# Shaping a minibinder for a Hoeflea UPF0235 protein

Our target is UPF0235 protein LL06_21790 from Hoeflea, or possibly one domain of it: MSAWVTPRDGAIDVAIRLTPGASLDGIDGLVEDAAGGVRLKARVRAVAEDNKANRAIEKLVAKRLGITKSSVRVVSGETSRSKVLRIEGDPQDLAARLGGLVTAG

We start from this 76-residue minibinder: SEEEREREQKEALGEALEALQKGDFERFLQILEEMAKKGKISKAIKIILRANVKVMRNKKERKELEKFLREVEKNQ

Co-folded model of the target and the binder:
Amino acid sequence: MSAWVTPRDGAIDVAIRLTPGASLDGIDGLVEDAAGGVRLKARVRAVAEDNKANRAIEKLVAKRLGITKSSVRVVSGETSRSKVLRIEGDPQDLAARLGGLVTAG
Amino acid sequence: SEEEREREQKEALGEALEALQKGDFERFLQILEEMAKKGKISKAIKIILRANVKVMRNKKERKELEKFLREVEKNQ
């Protein structure tokens, strides 16, 4: 099973699957691709242009985790629906918060 | 029902993760064990728990959670 969360020093990397241009912002749980990779599935209202979707997912995740927006950055897949977010903070605390976020639906 | 069981599992995991955040590993593991007694733990929940294993600093607690996950995978 591929890891959707990867620890870093002072951060975690989170694999996401992002749908831009949706009717509502939201985090929809986990999805698995055909190769067995797991991603956090999310939707944002922002369209996929001029980094609007990237800024929107950064803001959404930061808000849901209760951390500052500057702590969340897209670090991979800037022009793809398959992205990686880097989230600064204590990895143990962040992974627990992220798990709670996913279970809250 | 399947929907009700999934909802109950999600609520229980939320409580367990709150306990883990507060440093109460005993309660965290107790909630997980109670979940496993009630039914098959969903694949999504196992994936979430494995992410937490990767980041745990306390080696004894990490090994206990790993053991729990292996037992669930073997017995369910």
């Amino acid at each position: 099973m591929s890891a959707w969360v990867t620890p870093r020093d002072g951060a975690i990397d989170v694999a996401i699957r992002l749908t831009p241009g949706a009717s509502l912002d939201g985090i929809d749980g986990l999805v698995e691709d055909a190769a067995g990779g797991v991603r956090l599935k999310a939707r944002v209202r922002a369209v996929a242009e001029d980094n609007k979707a990237n800024r929107a997912i950064e803001k959404l995740v930061a808000k849901r985790l209760g951390i500052t927006k500057s702590s969340v950055r897209v670090v991979s897949g800037e022009t793809s629906r398959s992205k990686v977010l880097r989230i600064e903070g204590d990895p143990q605390d962040l992974a627990a918060r992220l798990g709670g976020l996913v279970t809250a639906g | 029902s399947e929907e009700e069981r999934e909802r109950e599992q999600k609520e229980a995991l939320g409580e367990a993760l709150e306990a883990l955040q507060k440093g109460d590993f005993e309660r965290f593991l107790q909630i997980l064990e109670e979940m496993a007694k009630k039914g098959k733990i969903s694949k999504a929940i196992k994936i979430i728990l494995r992410a937490n294993v990767k980041v745990m600093r306390n080696k004894k607690e990490r090994k206990e959670l790993e053991k729990f996950l292996r037992e669930v995978e073997k017995n369910q």

Let's get our bearings. The binder's first helix lies against Ala96, Gly99 and Thr103 on a target helix. Its third helix spans that same helix and the neighboring target residues Trp4, Val5, Leu30 and Val38. At the edges, binder Lys43 and Arg57 form salt bridges with target Glu32 and Asp90.

Every structure here is predicted, and every shift in binding comes from a computational model's assessment of the interface, not from an experiment. We compare each mutant with the reference, the best design so far.

## A44E

A44E is computed to be strongly favorable. On the binder's third helix, Ala44 only grazes target Leu30. Glutamate rests against that leucine and hydrogen-bonds to its backbone, plausibly anchoring the helix. Elsewhere, binder Lys54 gains a hydrogen bond to the target's Val5 backbone and binder Val55 reaches target Pro7, while binder Ile47 leaves target Trp4. This mutant becomes the reference.

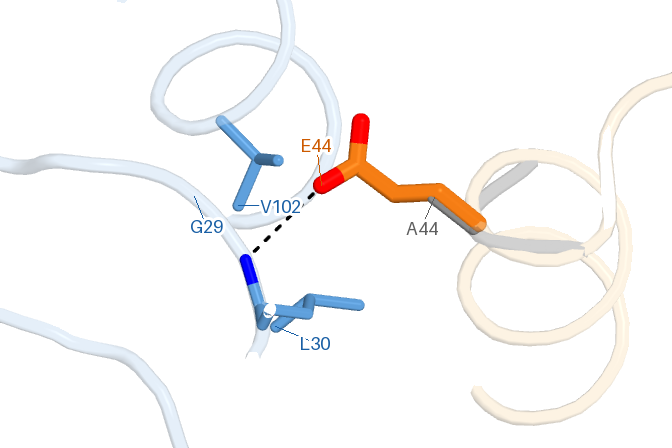
A44E near target Gly29, Leu30 and Val102, with the old side chain gray, the new one orange and target residues blue. In every panel, a dashed line is a polar contact in that particular model; only those that persist from model to model count as bonds in the text.

## E44H

Histidine at the same position is computed to be unfavorable. It still touches target Leu30, but the backbone hydrogen bond is gone, suggesting that contact alone is not enough here. We keep glutamate.

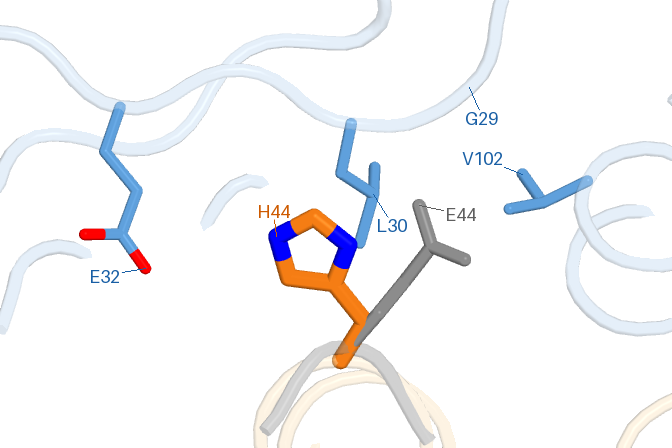
E44H beside target Leu30, Glu32 and Val102.

## N52H

The computed effect of N52H is unfavorable. Asn52, on the binder's third helix, touches target Ala95 and hydrogen-bonds to the backbone of Ala96. Histidine touches both alanines without that bond, and binder Ala51 loses target Val5. Perhaps the rigid, polar ring sits awkwardly on this flat, nonpolar patch. The reference stands.

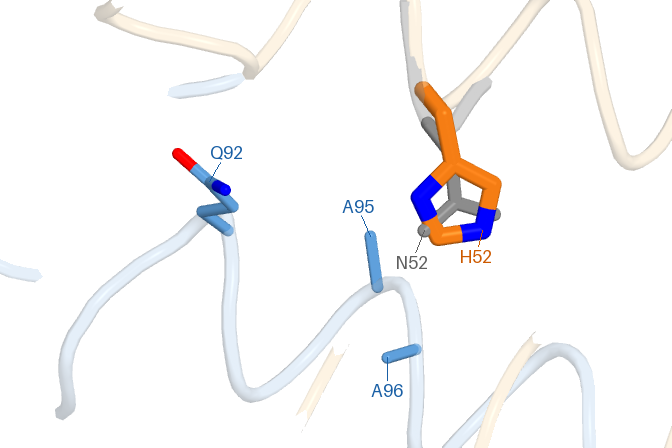
N52H with target Gln92, Ala95 and Ala96.

## E44I/K54W

Together, E44I and K54W are computed to be strongly unfavorable. The changes remove the binder side chains that hydrogen-bond to the target backbone at Leu30 and Val5. The model cannot place this mutant reliably, so we have no new contacts to read and cannot divide the blame. Neither change is kept.

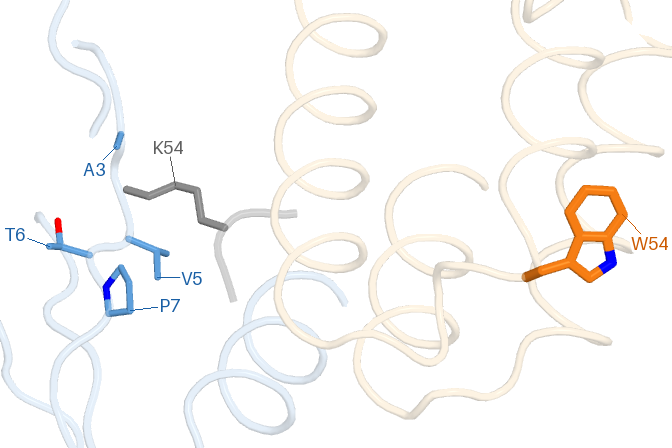
K54W, laid onto the earlier design's pose, near target Ala3, Val5 and Pro7.

## K10E/K22R

For K10E/K22R, the computed result is highly unfavorable. Both positions are on the binder's first helix, where Lys10 just brushes target Thr103 and Lys22 has no consistent partner. The mutant's position on the target is uncertain, and those sparse original contacts don't explain why. Both lysines stay.

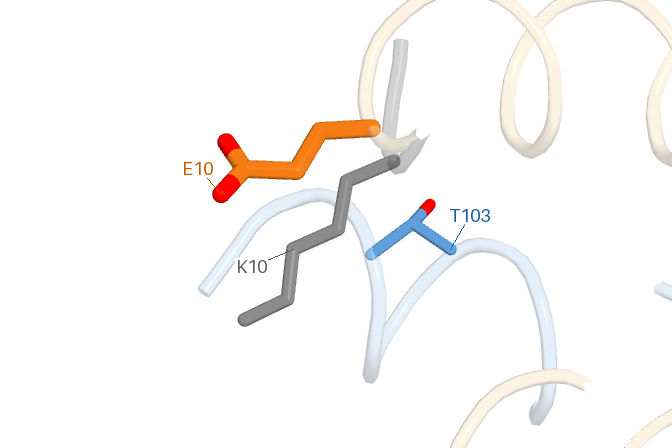
K10E, laid onto the earlier design's pose, beside target Thr103.

## L13F

L13F is computed to be very unfavorable. Phenylalanine, on the first helix, meets target Thr103 just as leucine does, but the binder shifts. Its Glu44 loses target Leu30 altogether, and its Asn52 loses the hydrogen bond to target Ala96. The larger ring may be levering the third helix out of place, so we retain leucine.

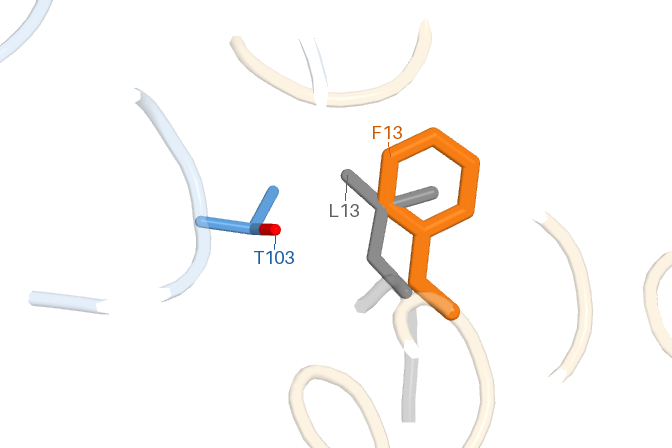
L13F against target Thr103.

## K10R/E44A

This pair is computed to be strongly unfavorable. Binder Arg10 gains a hydrogen bond to the backbone of target Val102, where lysine only skims Thr103. But Ala44 gives up its hold on target Leu30. Since we have already compared alanine and glutamate alone, that reversal is the likely cost, and arginine does not make up for it. We discard both.

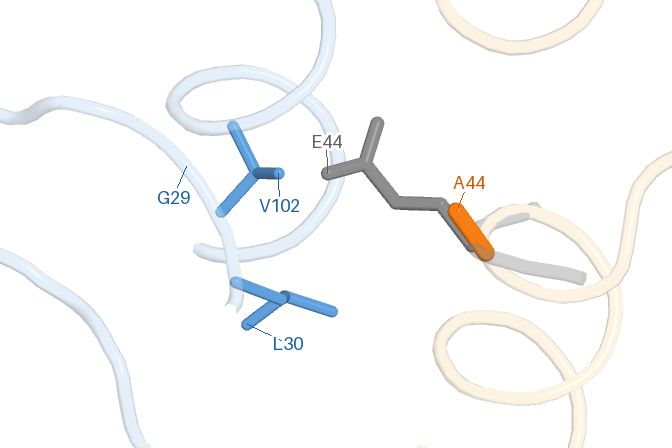
E44A near target Gly29, Leu30 and Val102.

## K43Y/N52H

Combining K43Y with N52H is computed to be markedly unfavorable. Tyrosine, on the binder's third helix, trades the salt bridge with target Glu32 for glancing contact with Glu32 and Met1. His52 again lacks the bond to target Ala96. Binder Lys54 also loses its bond to target Val5, and binder Arg57 its packing against target Gln92. The setback exceeds that of N52H alone, so the missing charge probably adds to it. The reference holds.

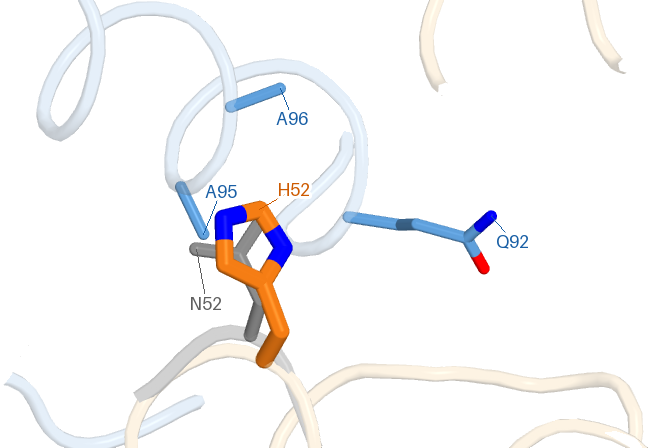
N52H in the double mutant, with target Gln92, Ala95 and Ala96.

## I48Y

With I48Y, the computed outcome is strongly unfavorable. Ile48 lies mid-interface on the binder's third helix, against target Val102. The mutant has no dependable placement, so we can only infer that a large ring with a hydroxyl fits this nonpolar spot poorly. Isoleucine remains.

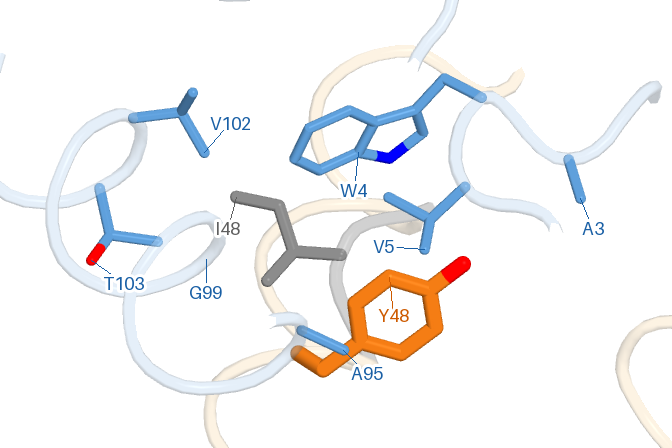
I48Y among target Trp4, Val5, Gly99 and Val102.

## R57Y

R57Y is computed to be unfavorable. From a binder loop, Arg57 forms a salt bridge with target Asp90, touches Gln92 and hydrogen-bonds to it through its own backbone. Tyrosine preserves the Gln92 interactions and even touches and hydrogen-bonds to Asp90. What it lacks is positive charge, which this aspartate seems to prefer. We keep arginine.

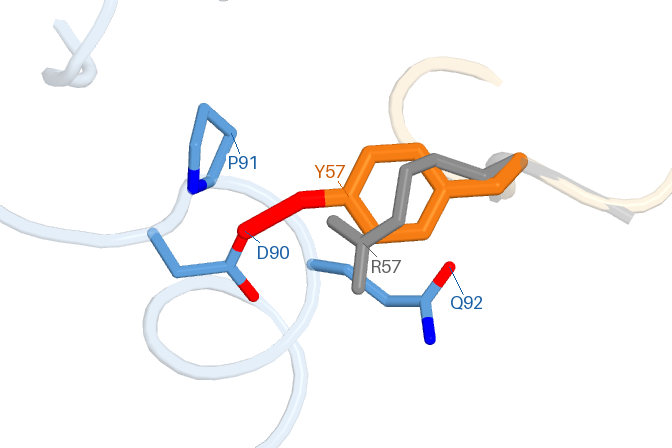
R57Y beside target Asp90, Pro91 and Gln92.

## Q21R/I47L

Q21R and I47L together are computed to be favorable. On the binder's first helix, Arg21 keeps glutamine's contact with target Ala96 and adds a salt bridge to Asp93, although it also lies against the like-charged Arg97. On the third helix, Leu47 keeps isoleucine's contacts with target Leu30 and Val38, and its backbone now hydrogen-bonds to Trp4. Either change could be responsible, and both enter the reference.

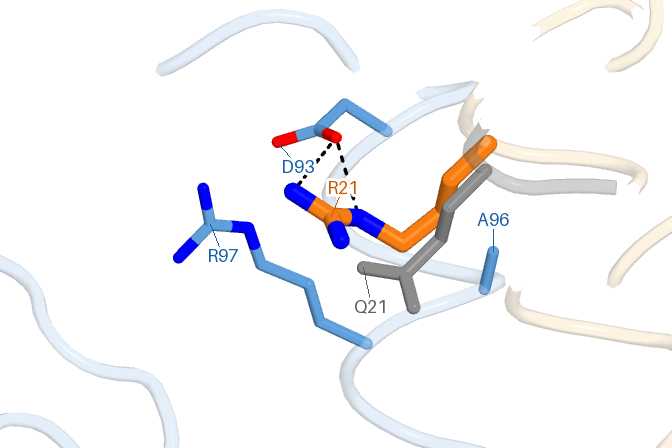
Q21R with target Asp93, Ala96 and Arg97.

## E44L/M56I

The computed effect of E44L/M56I is strongly unfavorable. Binder Leu44 touches target Leu30, but its side chain cannot hydrogen-bond. In the binder's loop, position 56 only grazes target Gln92 with either residue. The changes aren't separated, but the pattern at 44 points to the loss of glutamate. We keep neither.

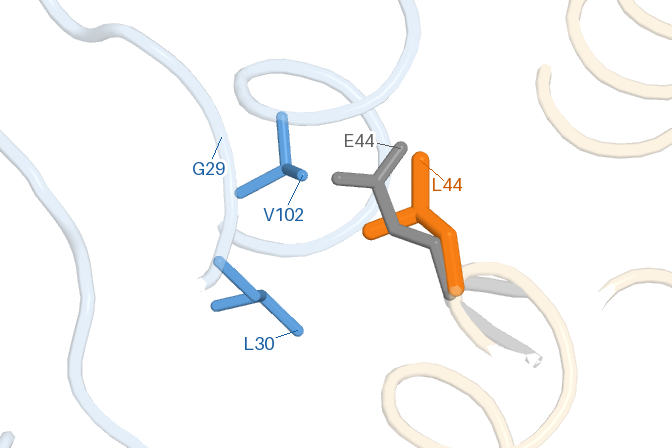
E44L near target Gly29, Leu30 and Val102.

## I48L

I48L is computed to be highly unfavorable. In the current reference, binder Ile48 sits against target Gly99 and Val102. Leucine keeps Val102, leaves Gly99 and reaches Trp4 and Leu30. These side chains are isomers, so taken with the tyrosine mutant, this suggests that the spot selects for shape as well as hydrophobicity. Isoleucine stays.

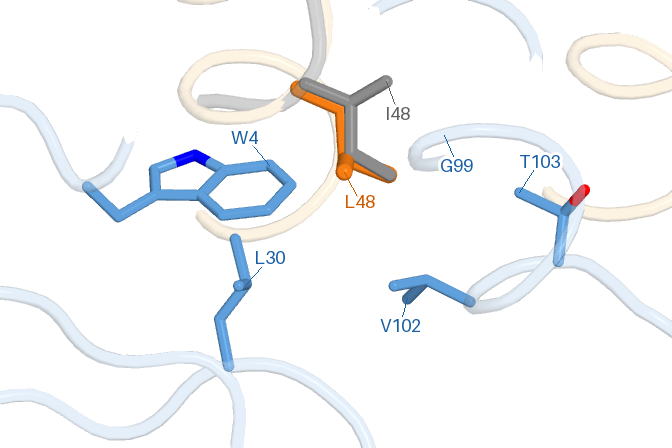
I48L among target Trp4, Leu30, Gly99 and Val102.

## N52L/K54A

N52L/K54A is computed to be favorable. Notice that both changes surrender hydrogen bonds to the target backbone, at Ala96 and Val5. Binder Leu52 covers target Ala95 and Ala96, while Ala54 only skims target Val5 and Pro7. Binder Leu17 gains target Ala96 and binder Arg50 gains target Met1, though binder Arg57 lets go of target Gln92.

Histidine at 52 touches the same alanines, so leucine's nonpolar character may be what suits them, but we cannot separate its effect from that of K54A. Both go into the reference.

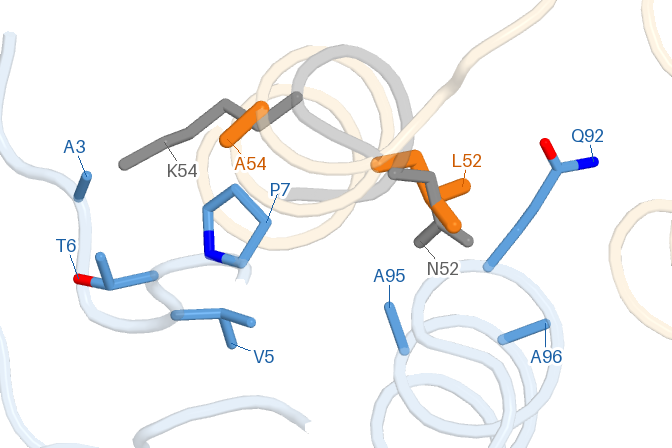
N52L and K54A with target Val5, Pro7, Ala95 and Ala96.

## K43R

K43R is computed to be essentially neutral. Arginine on the binder makes the same salt bridge to target Glu32 as lysine, so either positive side chain appears to serve. The reference keeps lysine.

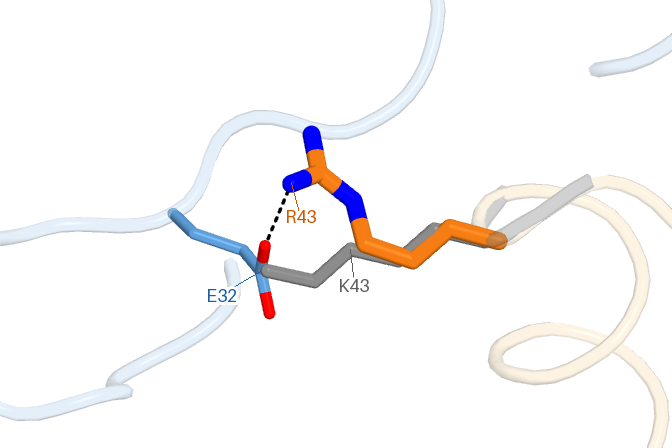
K43R beside target Glu32.

## L20F

For L20F, the computed effect is favorable. Leu20, on the binder's first helix, hardly reaches target Gln92. Phenylalanine lies against both Gln92 and Ala96, and binder Arg57 recovers its packing and backbone hydrogen bond with Gln92. The ring seems to fill space that leucine leaves open, and we carry it forward.

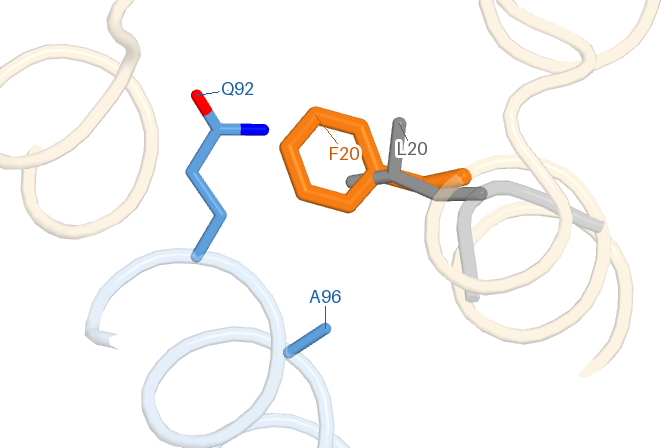
L20F against target Gln92 and Ala96.

## The resulting design

Our best design carries L20F/Q21R/A44E/I47L/N52L/K54A. It is computed to be far more favorable than the start, and its interface is predicted with confidence.

Here is its sequence: SEEEREREQKEALGEALEAFRKGDFERFLQILEEMAKKGKISKEIKLILRALVAVMRNKKERKELEKFLREVEKNQ

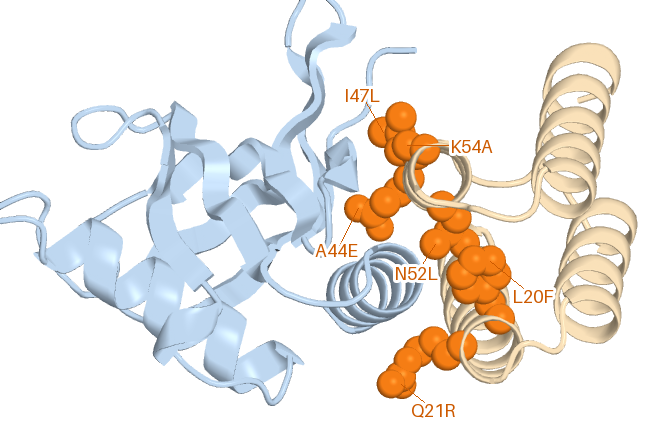
The final complex, with the target pale blue, the binder pale orange and the side chains that differ from the start as orange spheres.

## What this target wants from a binder

The predictions favor a nonpolar center with well-placed polar groups around it. On the binder, that means isoleucine at 48 against target Gly99 and Val102, leucine at 13 against Thr103, and phenylalanine at 20 over Gln92 and Ala96. Leucines at 47 and 52 fit too, though each arrives with a second change. Binder Leu17, Ala51 and Val55 complete the surface but are never varied.

Around that center, the predictions favor glutamate at binder position 44, bonded to the target's Leu30 backbone, and positive charges at 43 and 57, facing target Glu32 and Asp90. Arginine at 21, facing target Asp93, may help as well.

They argue against replacing Glu44, reshaping Ile48, putting phenylalanine at 13 or histidine at 52, and trading the salt bridges for tyrosine. So ask what a side chain faces before enlarging it: the same leucine-to-phenylalanine change is predicted to help at 20 and hurt at 13.